# A nanobody against a bacterial T9SS sorting domain protein

The target was a bacterial protein containing a type A sorting domain of the type IX secretion system (T9SS). The sequence used may represent just one domain of that protein.

Target sequence: NDKESRLSVYPSFVDHEVNIKGIPQTDSPTKIYIFNSSGEVLYIKEVYDNKQITVDCSGFNAGVYFVKVVSGNISMSERFIKK

Starting nanobody: EVQLVESGGGLVQPGGSLRLSCAASGFTSDDSVMYWVRQAPGKGLEWVATIDWDGSDKYYVDSVKGRFTISRDNAKKSLYLQMNSLRAEDTAVYYCARTDFSALSSDYYRPLGHYRGQGTLVTVSS

Structure prediction before any mutation:
């Protein structure tokens, strides 16, 4: 896991949609998890490329959310706030 | 009727170790993400660690990395948390929890429900 690689999650204050980019390009499938501060997982997607993802957060309650991206031995995380 | 029952909590000195267990019953599938969440006295719930349905993905809150290890045994329908190098700030009620999913396609999973047990108390004190 390269410290110079960075997951980009924007905007930091989400109204309807959150965008996720900087997903690593690996030979392994990548899983993307979004979960709240209580650990409840609200979104899982498996992807096979490094294309940007947009996630509809309209149904998420207001609060802090974490984005975790796992691909092989690579693990990256960021957070956003749902309004 | 579904149940999650935690055990293994207790009083331990700083630097000590505990192993928490959670027995799941009444669930018809292992298609779940399981996790531990804790509540320190006077505080809200704090997520601790998560493990996916086959154990291939495990992840932790930064404050416990390198000290705690999550694992699951699907044959026994059990979740575990090995807690080493315990500190006073780890004092909390620890809850076993799970989120069930329905696979809508080969690469997307929809949450069906969230479940949490009644908790087991861990006290880290001299």
């Amino acid at each position: 896991n390269d410290k110079e690689s960075r997951l980009s999650v924007y905007p930091s204050f989400v109204d309807h949609e959150v965008n996720i980019k900087g997903i690593p390009q690996t030979d392994s499938p990548t899983k993307i998890y979004i979960f709240n501060s209580s650990g409840e997982v609200l979104y899982i997607k498996e992807v096979y490329d490094n294309k940007q993802i947009t996630v509809d957060c309209s149904g998420f309650n207001a609060g802090v959310y974490f984005v975790k991206v796992v691909s092989g031995n690579i693990s990256m995380s960021e957070r956003f706030i749902k309004k | 009727e579904v149940q999650l029952v935690e055990s293994g909590g207790g009083l331990v000195q700083p630097g000590g170790s505990l192993r928490l267990s959670c027995a799941a019953s009444g669930f018809t599938s292992d298609d779940s993400v399981m996790y531990w969440v804790r509540q320190a006295p006077g505080k809200g719930l704090e997520w601790v660690a998560t493990i996916d349905w086959d154990g291939s993905d495990k992840y932790y809150v930064d404050s416990v990395k390198g000290r705690f290890t999550i694992s699951r045994d699907n044959a026994k329908k059990s979740l575990y948390l090995q807690m080493n190098s315990l500190r006073a700030e780890d004092t909390a009620v620890y809850y076993c929890a799970r989120t069930d999913f329905s696979a809508l396609s080969s690469d997307y999973y929809r949450p069906l429900g969230h479940y949490r047990g009644q908790g087991t108390l861990v006290t880290v004190s001299s």

The site comprised target strand residues K31, Y33, L42 to E46, D56, K68 and V70, together with target loop residues S38 to V41 and F60. All structures and binding outcomes described here were computed rather than measured.

Residues are numbered sequentially along each chain, not by an antibody scheme, and belong to the nanobody unless marked as the target's. Each step applied one or more edits to the incumbent, the best design so far, and was judged against it.

## The CDR loops and their surroundings

Step 1 made the edit W53L in CDR2, where the tryptophan lay against target K31 and I44. The variant was predicted to bind much worse, and the starting design remained the incumbent. No reliable complex emerged. Leucine probably could not cover the lysine's hydrocarbon stem and the nearby isoleucine as the broad indole ring had.

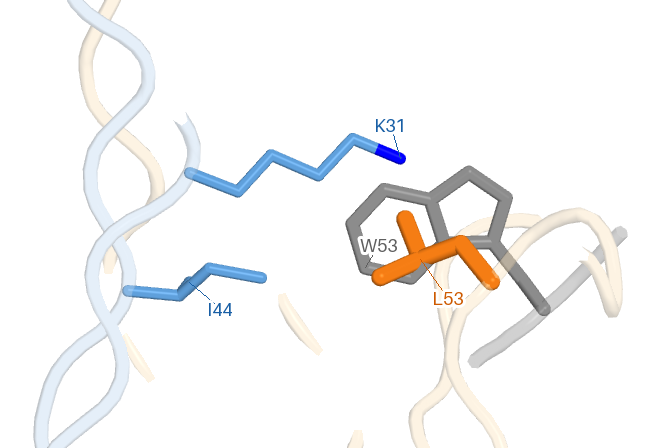
W53L is shown with the old side chain in gray, the new one in orange, and target K31 and I44 in blue. The close-ups each come from a single predicted structure, whose polar contacts are dashed; the discussion ignores those that don't recur across predictions.

Step 2 combined Y59S in CDR2 with F101A and Y108L in CDR3. Y59 had rested on target Y33, F35 and K68, F101 on target V41 and I44, and Y108 on target Y43. These edits were expected to reduce affinity greatly and were dropped. The nanobody could not be placed with confidence. Removing three rings plausibly cost too much packing surface, although the share of each was unknown.

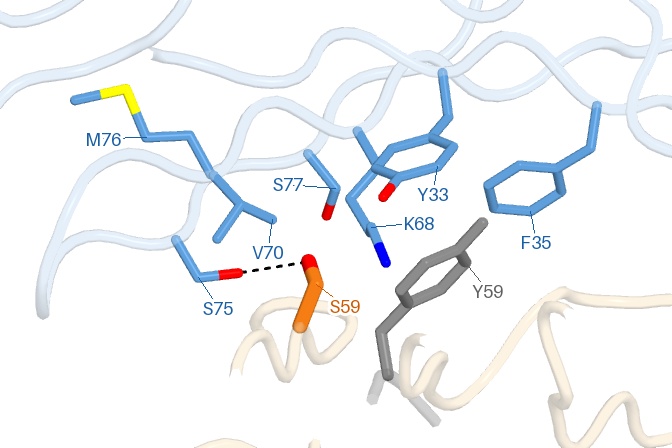
Y59S is shown among target residues including Y33, F35, K68 and V70.

In step 3, L112N changed a CDR3 residue that had no persistent contact with the target. Predicted binding was far worse, so leucine stayed. The model gave no dependable pose, and direct contacts did not explain the loss. L112 may have supported the loop from within the nanobody.

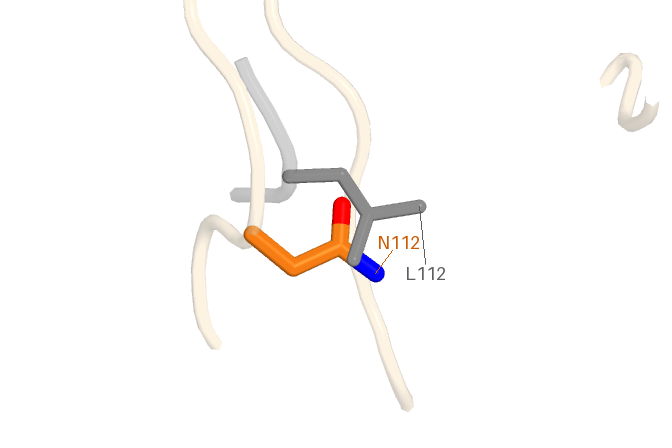
L112N is shown with no target residue close enough to be drawn.

Step 4 introduced Y35D in CDR1 with P111G and H114Y in CDR3. Y35 had covered target G39 and E40, P111 had touched target L42, and H114 had met target E40. A large reduction in affinity was expected, and the set was discarded. The binding geometry was unresolved. An aspartate near target E40 could have been repelled, but the other edits might have mattered as much.

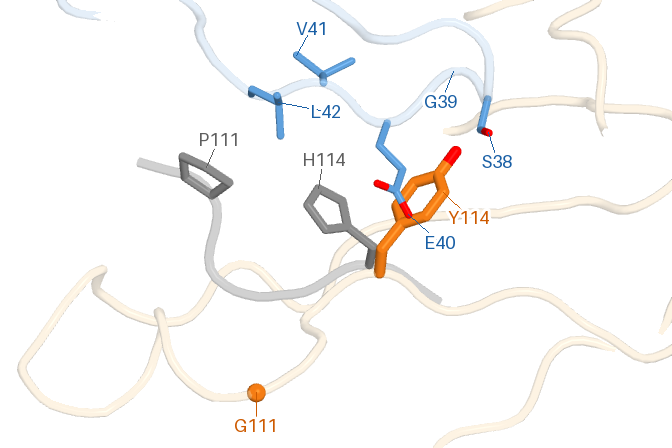
H114Y and P111G are laid onto the earlier design's pose beside target S38 to L42.

Step 5 altered CDR3 through T99N, Y109W and P111W. T99 had only grazed target E40 and V41, Y109 had packed against target I44 and shared a backbone hydrogen bond with it, and P111 had adjoined target L42. The variant was predicted to bind far worse and was not kept. No trustworthy arrangement was found, perhaps because two tryptophans crowded a stretch where the backbones ran close together.

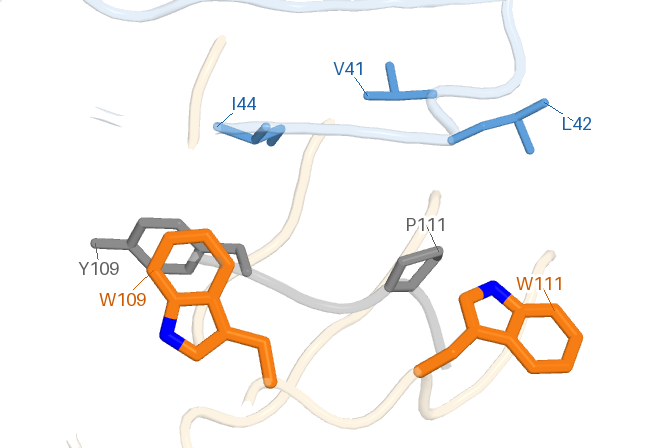
Y109W and P111W are laid onto the earlier design's pose near target V41, L42 and I44.

Step 6 made P111A alone, replacing the proline next to target L42. This edit was expected to reduce affinity sharply, leaving the incumbent in place. Without a credible complex, the new contacts could not be read. Proline restricts backbone motion, and in this particular sequence the loop may have depended on that restraint.

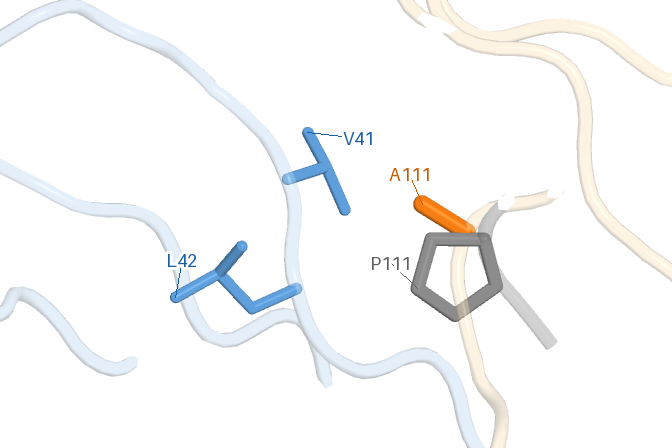
P111A is shown beside target V41 and L42.

Step 7 joined D52Y and D57W in CDR2 to P111Q. Both aspartates had formed salt bridges with target K31. D57 had also hydrogen-bonded to target Y33 and leaned on target Y33 and V70, while P111 had touched target L42. Much worse binding was predicted, and the starting design stood. The pose was uncertain, but trading both partners of the lysine for bulky rings may have added crowding while removing charge attraction.

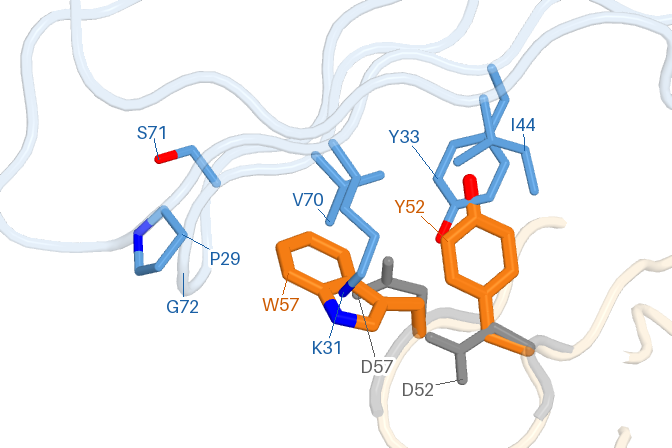
D57W and D52Y are laid onto the earlier design's pose near target K31, Y33, I44 and V70.

## The patches around target K45 and K31

Step 8 made T99V, D107R and Y108E in CDR3. T99 had brushed target E40 and V41, and Y108 had lain on target Y43. D107 had formed a salt bridge with target K45 and met target E46 through packing and a backbone hydrogen bond. The combination was expected to enhance affinity and became the incumbent.

R107 kept the backbone bond and lay along target E46 and Y48. E108 took over the salt bridge to target K45, and both touched and hydrogen-bonded to target Y43. V99 only skimmed target V41. In the framework, V37 lost contact with target S38, and W47 lost its backbone bond to target S37. Moving the acid along the loop plausibly let one side chain satisfy both the lysine and the tyrosine, although no edit was isolated.

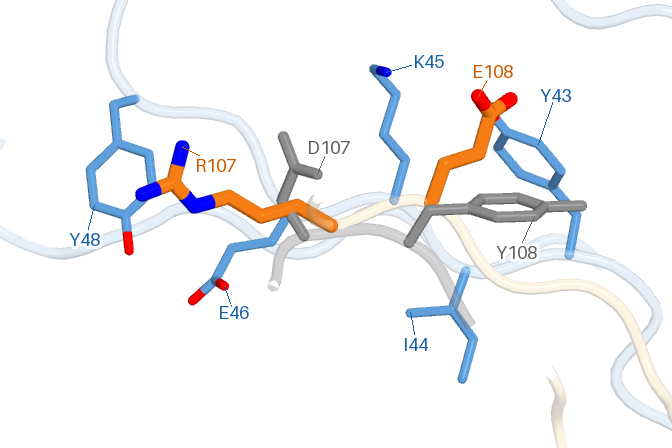
D107R and Y108E are shown with target Y43 to E46 and Y48.

Step 9 paired W53F with D57N. In the incumbent, W53 touched target I44, while D57 paired with target K31, hydrogen-bonded to target Y33 and packed against target Y33 and V70. The pair was predicted to bind much worse and was set aside. F53 still reached target I44, but N57 retained only target V70, and Y59 lost target F35. Neutralizing the aspartate was a likely cause, though the smaller ring at 53 could also have contributed.

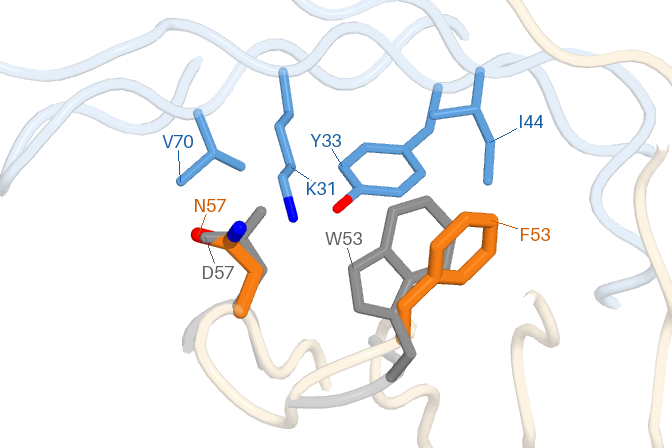
D57N and W53F are shown with target K31, Y33, I44 and V70.

## Around target Y33 and L42

Step 10 brought together D31I in CDR1, D52L and P111A. D31 had made no lasting target contact, D52 had formed a salt bridge with target K31, and P111 had rested on target L42. This variant was predicted to bind better, and all three edits were carried forward.

I31 also lacked a steady partner, and L52 settled against target Y33. A111 kept the packing on target L42 and added a backbone hydrogen bond to it. Y59 gained a hydrogen bond to target Y33 and contact with target V70 but lost target F35, while D57 stopped packing on target Y33 and V70. Unlike proline, alanine has a backbone NH to donate, which probably extended the pairing with the target strand. Yet P111A alone had fared badly in step 6, so any benefit apparently depended on its companions or on the edits of step 8.

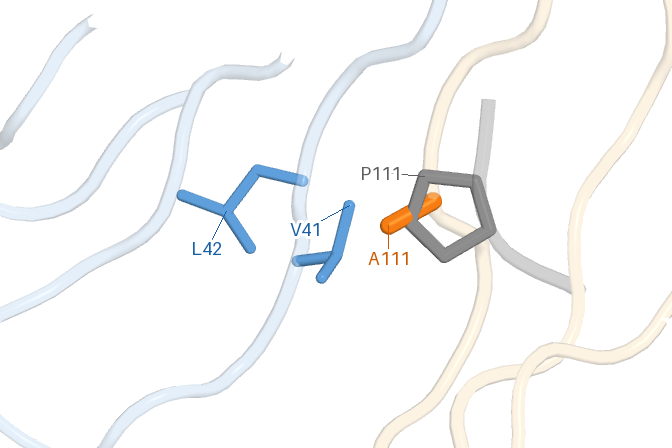
P111A is shown next to target V41 and L42.

In step 11, H114I replaced a CDR3 histidine that lay against target E40 and L42. The edit was expected to enhance affinity, and it entered the incumbent. I114 touched only target E40, so the gain belonged to this edit without being explained by any new contact. A branched, nonpolar side chain may have suited the base of the loop better.

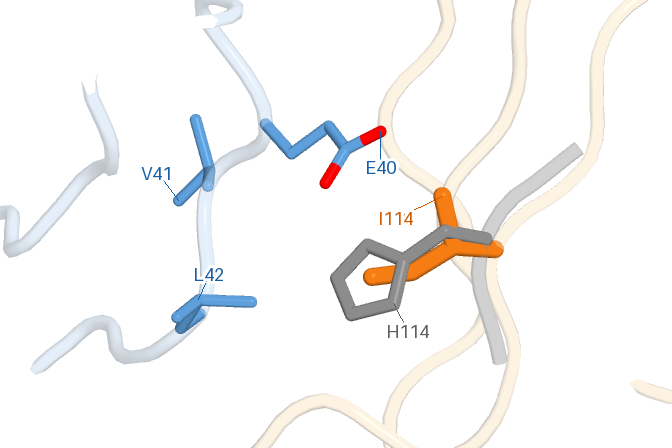
H114I is shown with target E40, V41 and L42.

Step 12 made Y59D, R107Q and A111Y. Y59 had hydrogen-bonded to target Y33 and contacted target Y33, K68 and V70. R107 had bonded to the backbone of target E46 and touched target Y48, and A111 had both bonded to and packed against target L42. Binding was predicted to be far worse, and none of the edits was retained.

D59 was left with just a salt bridge to target K68. Q107 kept its backbone bond and packed on target E46. Y111 hydrogen-bonded to target E40 and still touched target L42, but without the backbone bond. Elsewhere, E108 lost target Y43 and Y35 lost target E40. The gains, which included a salt bridge from D54 to target K31, apparently did not repay the lost aromatic packing and strand pairing.

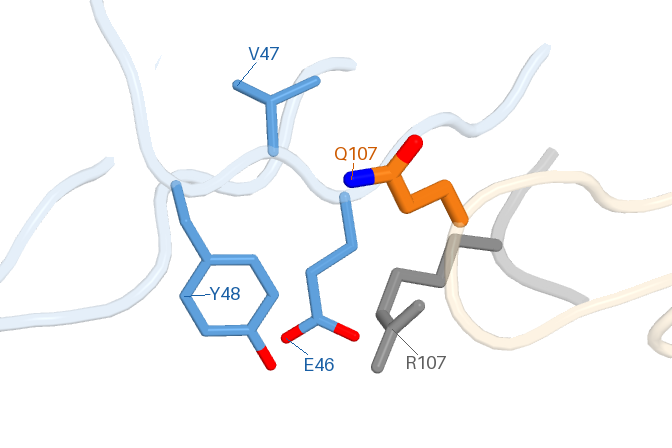
R107Q is shown beside target E46, V47 and Y48.

## Along target Y43 to E46

Step 13 combined F101M with R107G. F101 had sat on target V41 and I44, while R107 had touched target Y48 and paired with the backbone of target E46. Better binding was predicted, making this variant the incumbent. M101 lay against target Y43 and I44, G107 kept only the backbone bond, and W47 gained contact with target G39. Flexible methionine may have fitted the strand surface more closely, or glycine may have eased the loop's conformation.

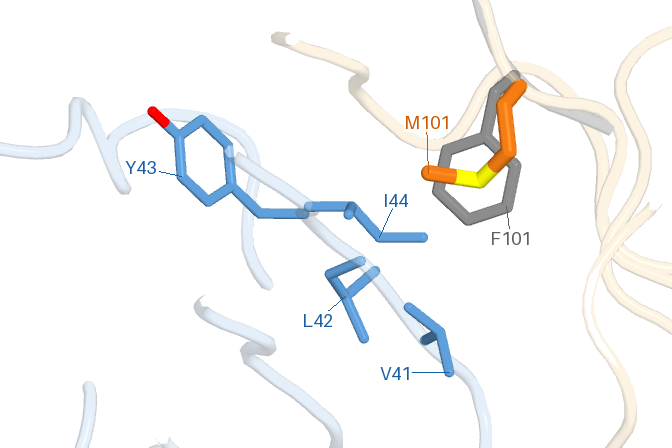
F101M is shown with target V41 to I44.

Step 14 introduced L52V, Y59L and E108D. L52 had touched target Y33, and Y59 had hydrogen-bonded to that residue while packing on it and target K68. E108 had hydrogen-bonded to target Y43 and lain against target Y43 and K45. The edits were expected to reduce affinity and were not adopted.

V52 scarcely reached target Y33, and L59 kept the packing but not the hydrogen bond. D108 retained its hydrogen bond and formed a salt bridge with target K45, yet no longer packed on target Y43. Shorter side chains seemingly gave up more than was recovered through new contacts, such as a hydrogen bond from S56 to target K31.

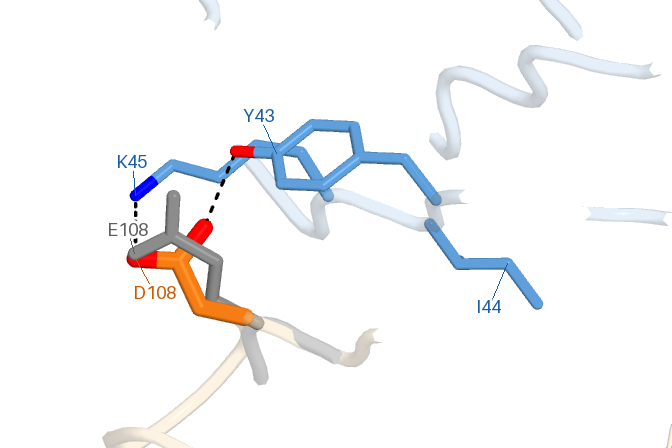
E108D is shown with target Y43, I44 and K45.

Step 15 paired T50N, at a CDR2 position with no stable target contact, with G107L, where glycine had offered only its backbone bond to target E46. The variant was predicted to bind much worse and was discarded. L107 kept that bond and added packing on target E46 and Y48, while V99 gained target E40 and Y35 lost target G39. These contacts did not account for so large a loss. Either edit might have strained the nanobody itself.

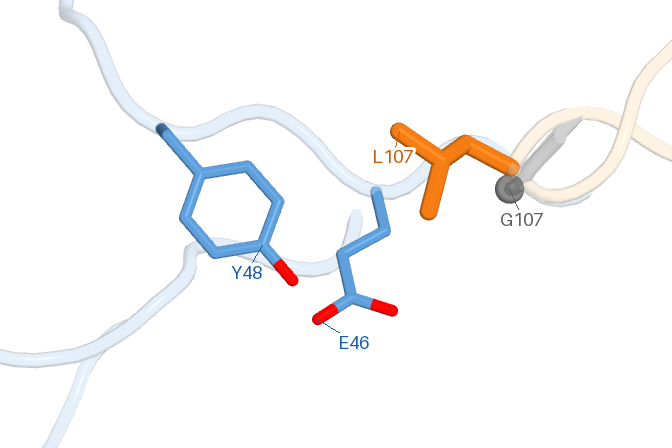
G107L is shown beside target E46 and Y48.

In step 16, the edits were L52I and E108R. L52 had rested on target Y33, and E108 had lain against target Y43 and K45, hydrogen-bonding to the tyrosine. A steep reduction in affinity was expected, so the incumbent stood. I52 touched target K31 and Y33, and Y59 lost its hydrogen bond to target Y33. R108 kept only the packing on target Y43. Placing a positive charge beside target K45 was a likely liability, though it was not tested separately.

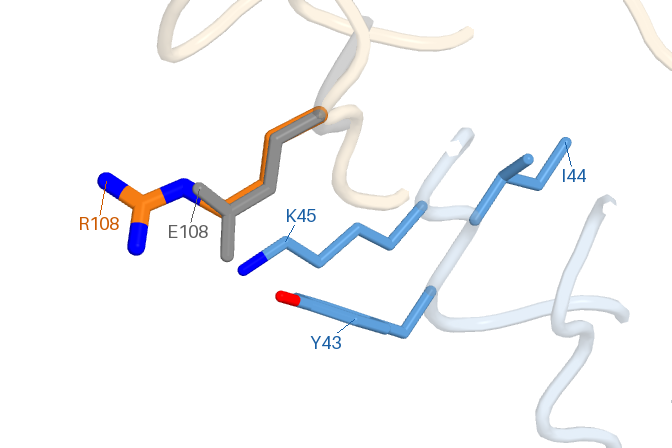
E108R is shown near target Y43, I44 and K45.

Step 17 restored two starting residues through G107D and A111P. G107 had bonded to the backbone of target E46, and A111 to that of target L42, which it also touched. The result was predicted to bind far worse and was dropped. D107 regained its salt bridge with target K45, but P111 could not make the backbone bond, and Y59 lost its hydrogen bond to target Y33. Strand pairing and freedom at 107 appeared to be worth more than the recovered charge pair.

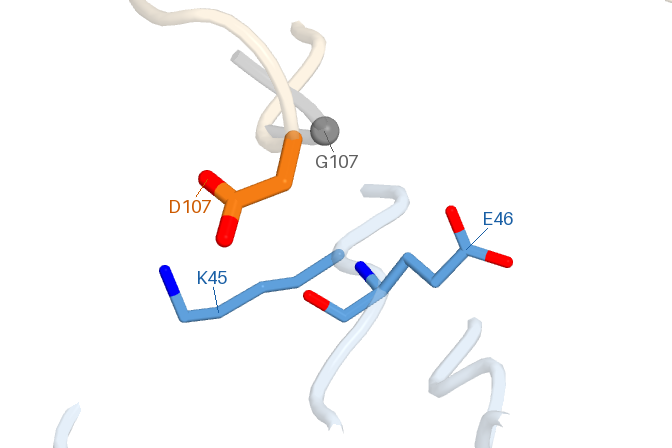
G107D is shown with target K45 and E46.

Step 18 made E108P, A111P and I114H. E108 had engaged target Y43 and K45, A111 had paired with target L42, and I114 had touched target E40. Together the edits were expected to reduce affinity greatly, and none was kept. The new residues still packed on target Y43, L42 and E40, respectively. However, the hydrogen bond to target Y43 and the backbone bonds to target L42 and E46 were gone. The prolines probably disrupted the pairing at both ends, and the edit at 114 undid step 11.

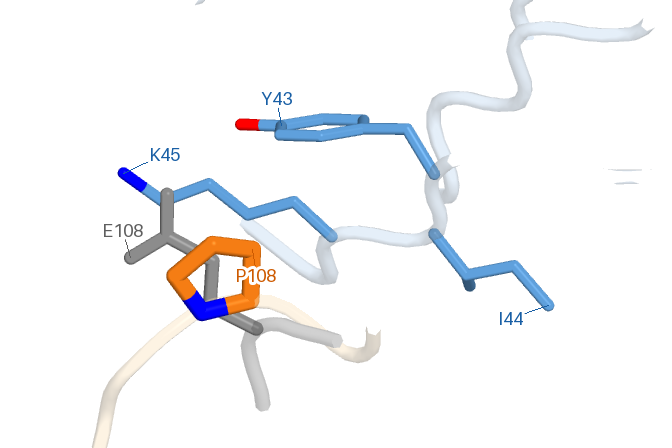
E108P is shown beside target Y43, I44 and K45.

Step 19 made G107A alone, adding a methyl group to the residue bonded to the backbone of target E46. The variant was predicted to bind worse, and glycine stayed. A107 preserved the bond and added packing on target E46, so lost contacts were not the explanation. The loop may have preferred backbone angles that glycine adopts more easily.

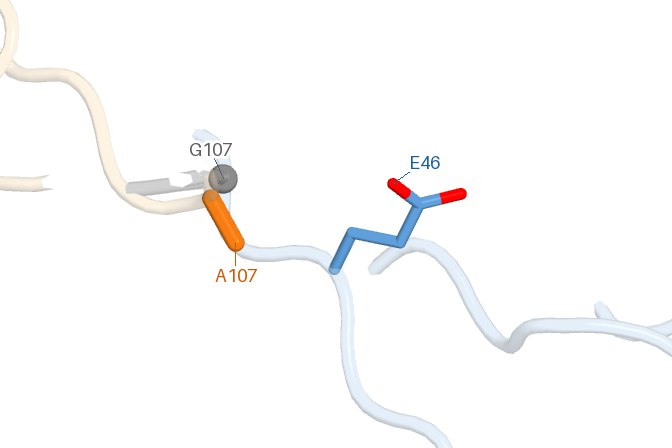
G107A is shown next to target E46.

## The interface as a whole

The best design was the incumbent from step 13, which differed from the start by D31I, D52L, T99V, F101M, D107G, Y108E, P111A and H114I. It was predicted to bind far better than the starting nanobody, and its interface was modelled with confidence.

Final sequence: EVQLVESGGGLVQPGGSLRLSCAASGFTSDISVMYWVRQAPGKGLEWVATILWDGSDKYYVDSVKGRFTISRDNAKKSLYLQMNSLRAEDTAVYYCARVDMSALSSGEYRALGIYRGQGTLVTVSS

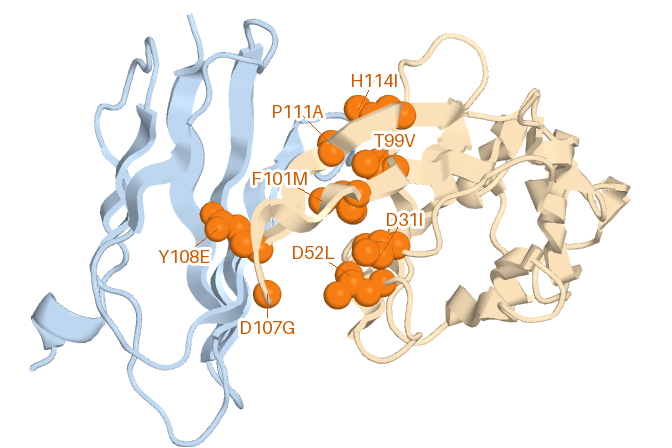
The whole final complex is shown with the target in pale blue, the nanobody in pale orange, and the side chains that differ from the start as orange spheres.

The predictions favored a CDR3 that paired with the target strand, through backbone hydrogen bonds from G107, Y109 and A111 to target E46, I44 and L42. In the final setting, this meant glycine at 107, a glutamate at 108 reaching target Y43 and K45, and a small residue with a free backbone NH at 111. Nonpolar M101 and I114 flanked this stretch, and R110 hydrogen-bonded to the backbone of target D56.

Outside CDR3, the favored pattern was leucine at 52 against target Y33, tryptophan at 53 on target I44, an acid at 57 for target K31, tyrosine at 59 by target Y33 and K68, and tyrosine at 35 over target G39 and E40. Single edits supported only W53, G107, L112 and I114, so the other preferences were less certain.

The predictions disfavored variants that shrank the CDR2 aromatics, neutralized D57, made L112 polar, put bulk at 111, placed arginine or proline at 108, or restored proline at 111 once its backbone bond had formed. Extra side-chain contacts did not reliably improve predicted affinity, especially when they came at the expense of the strand pairing.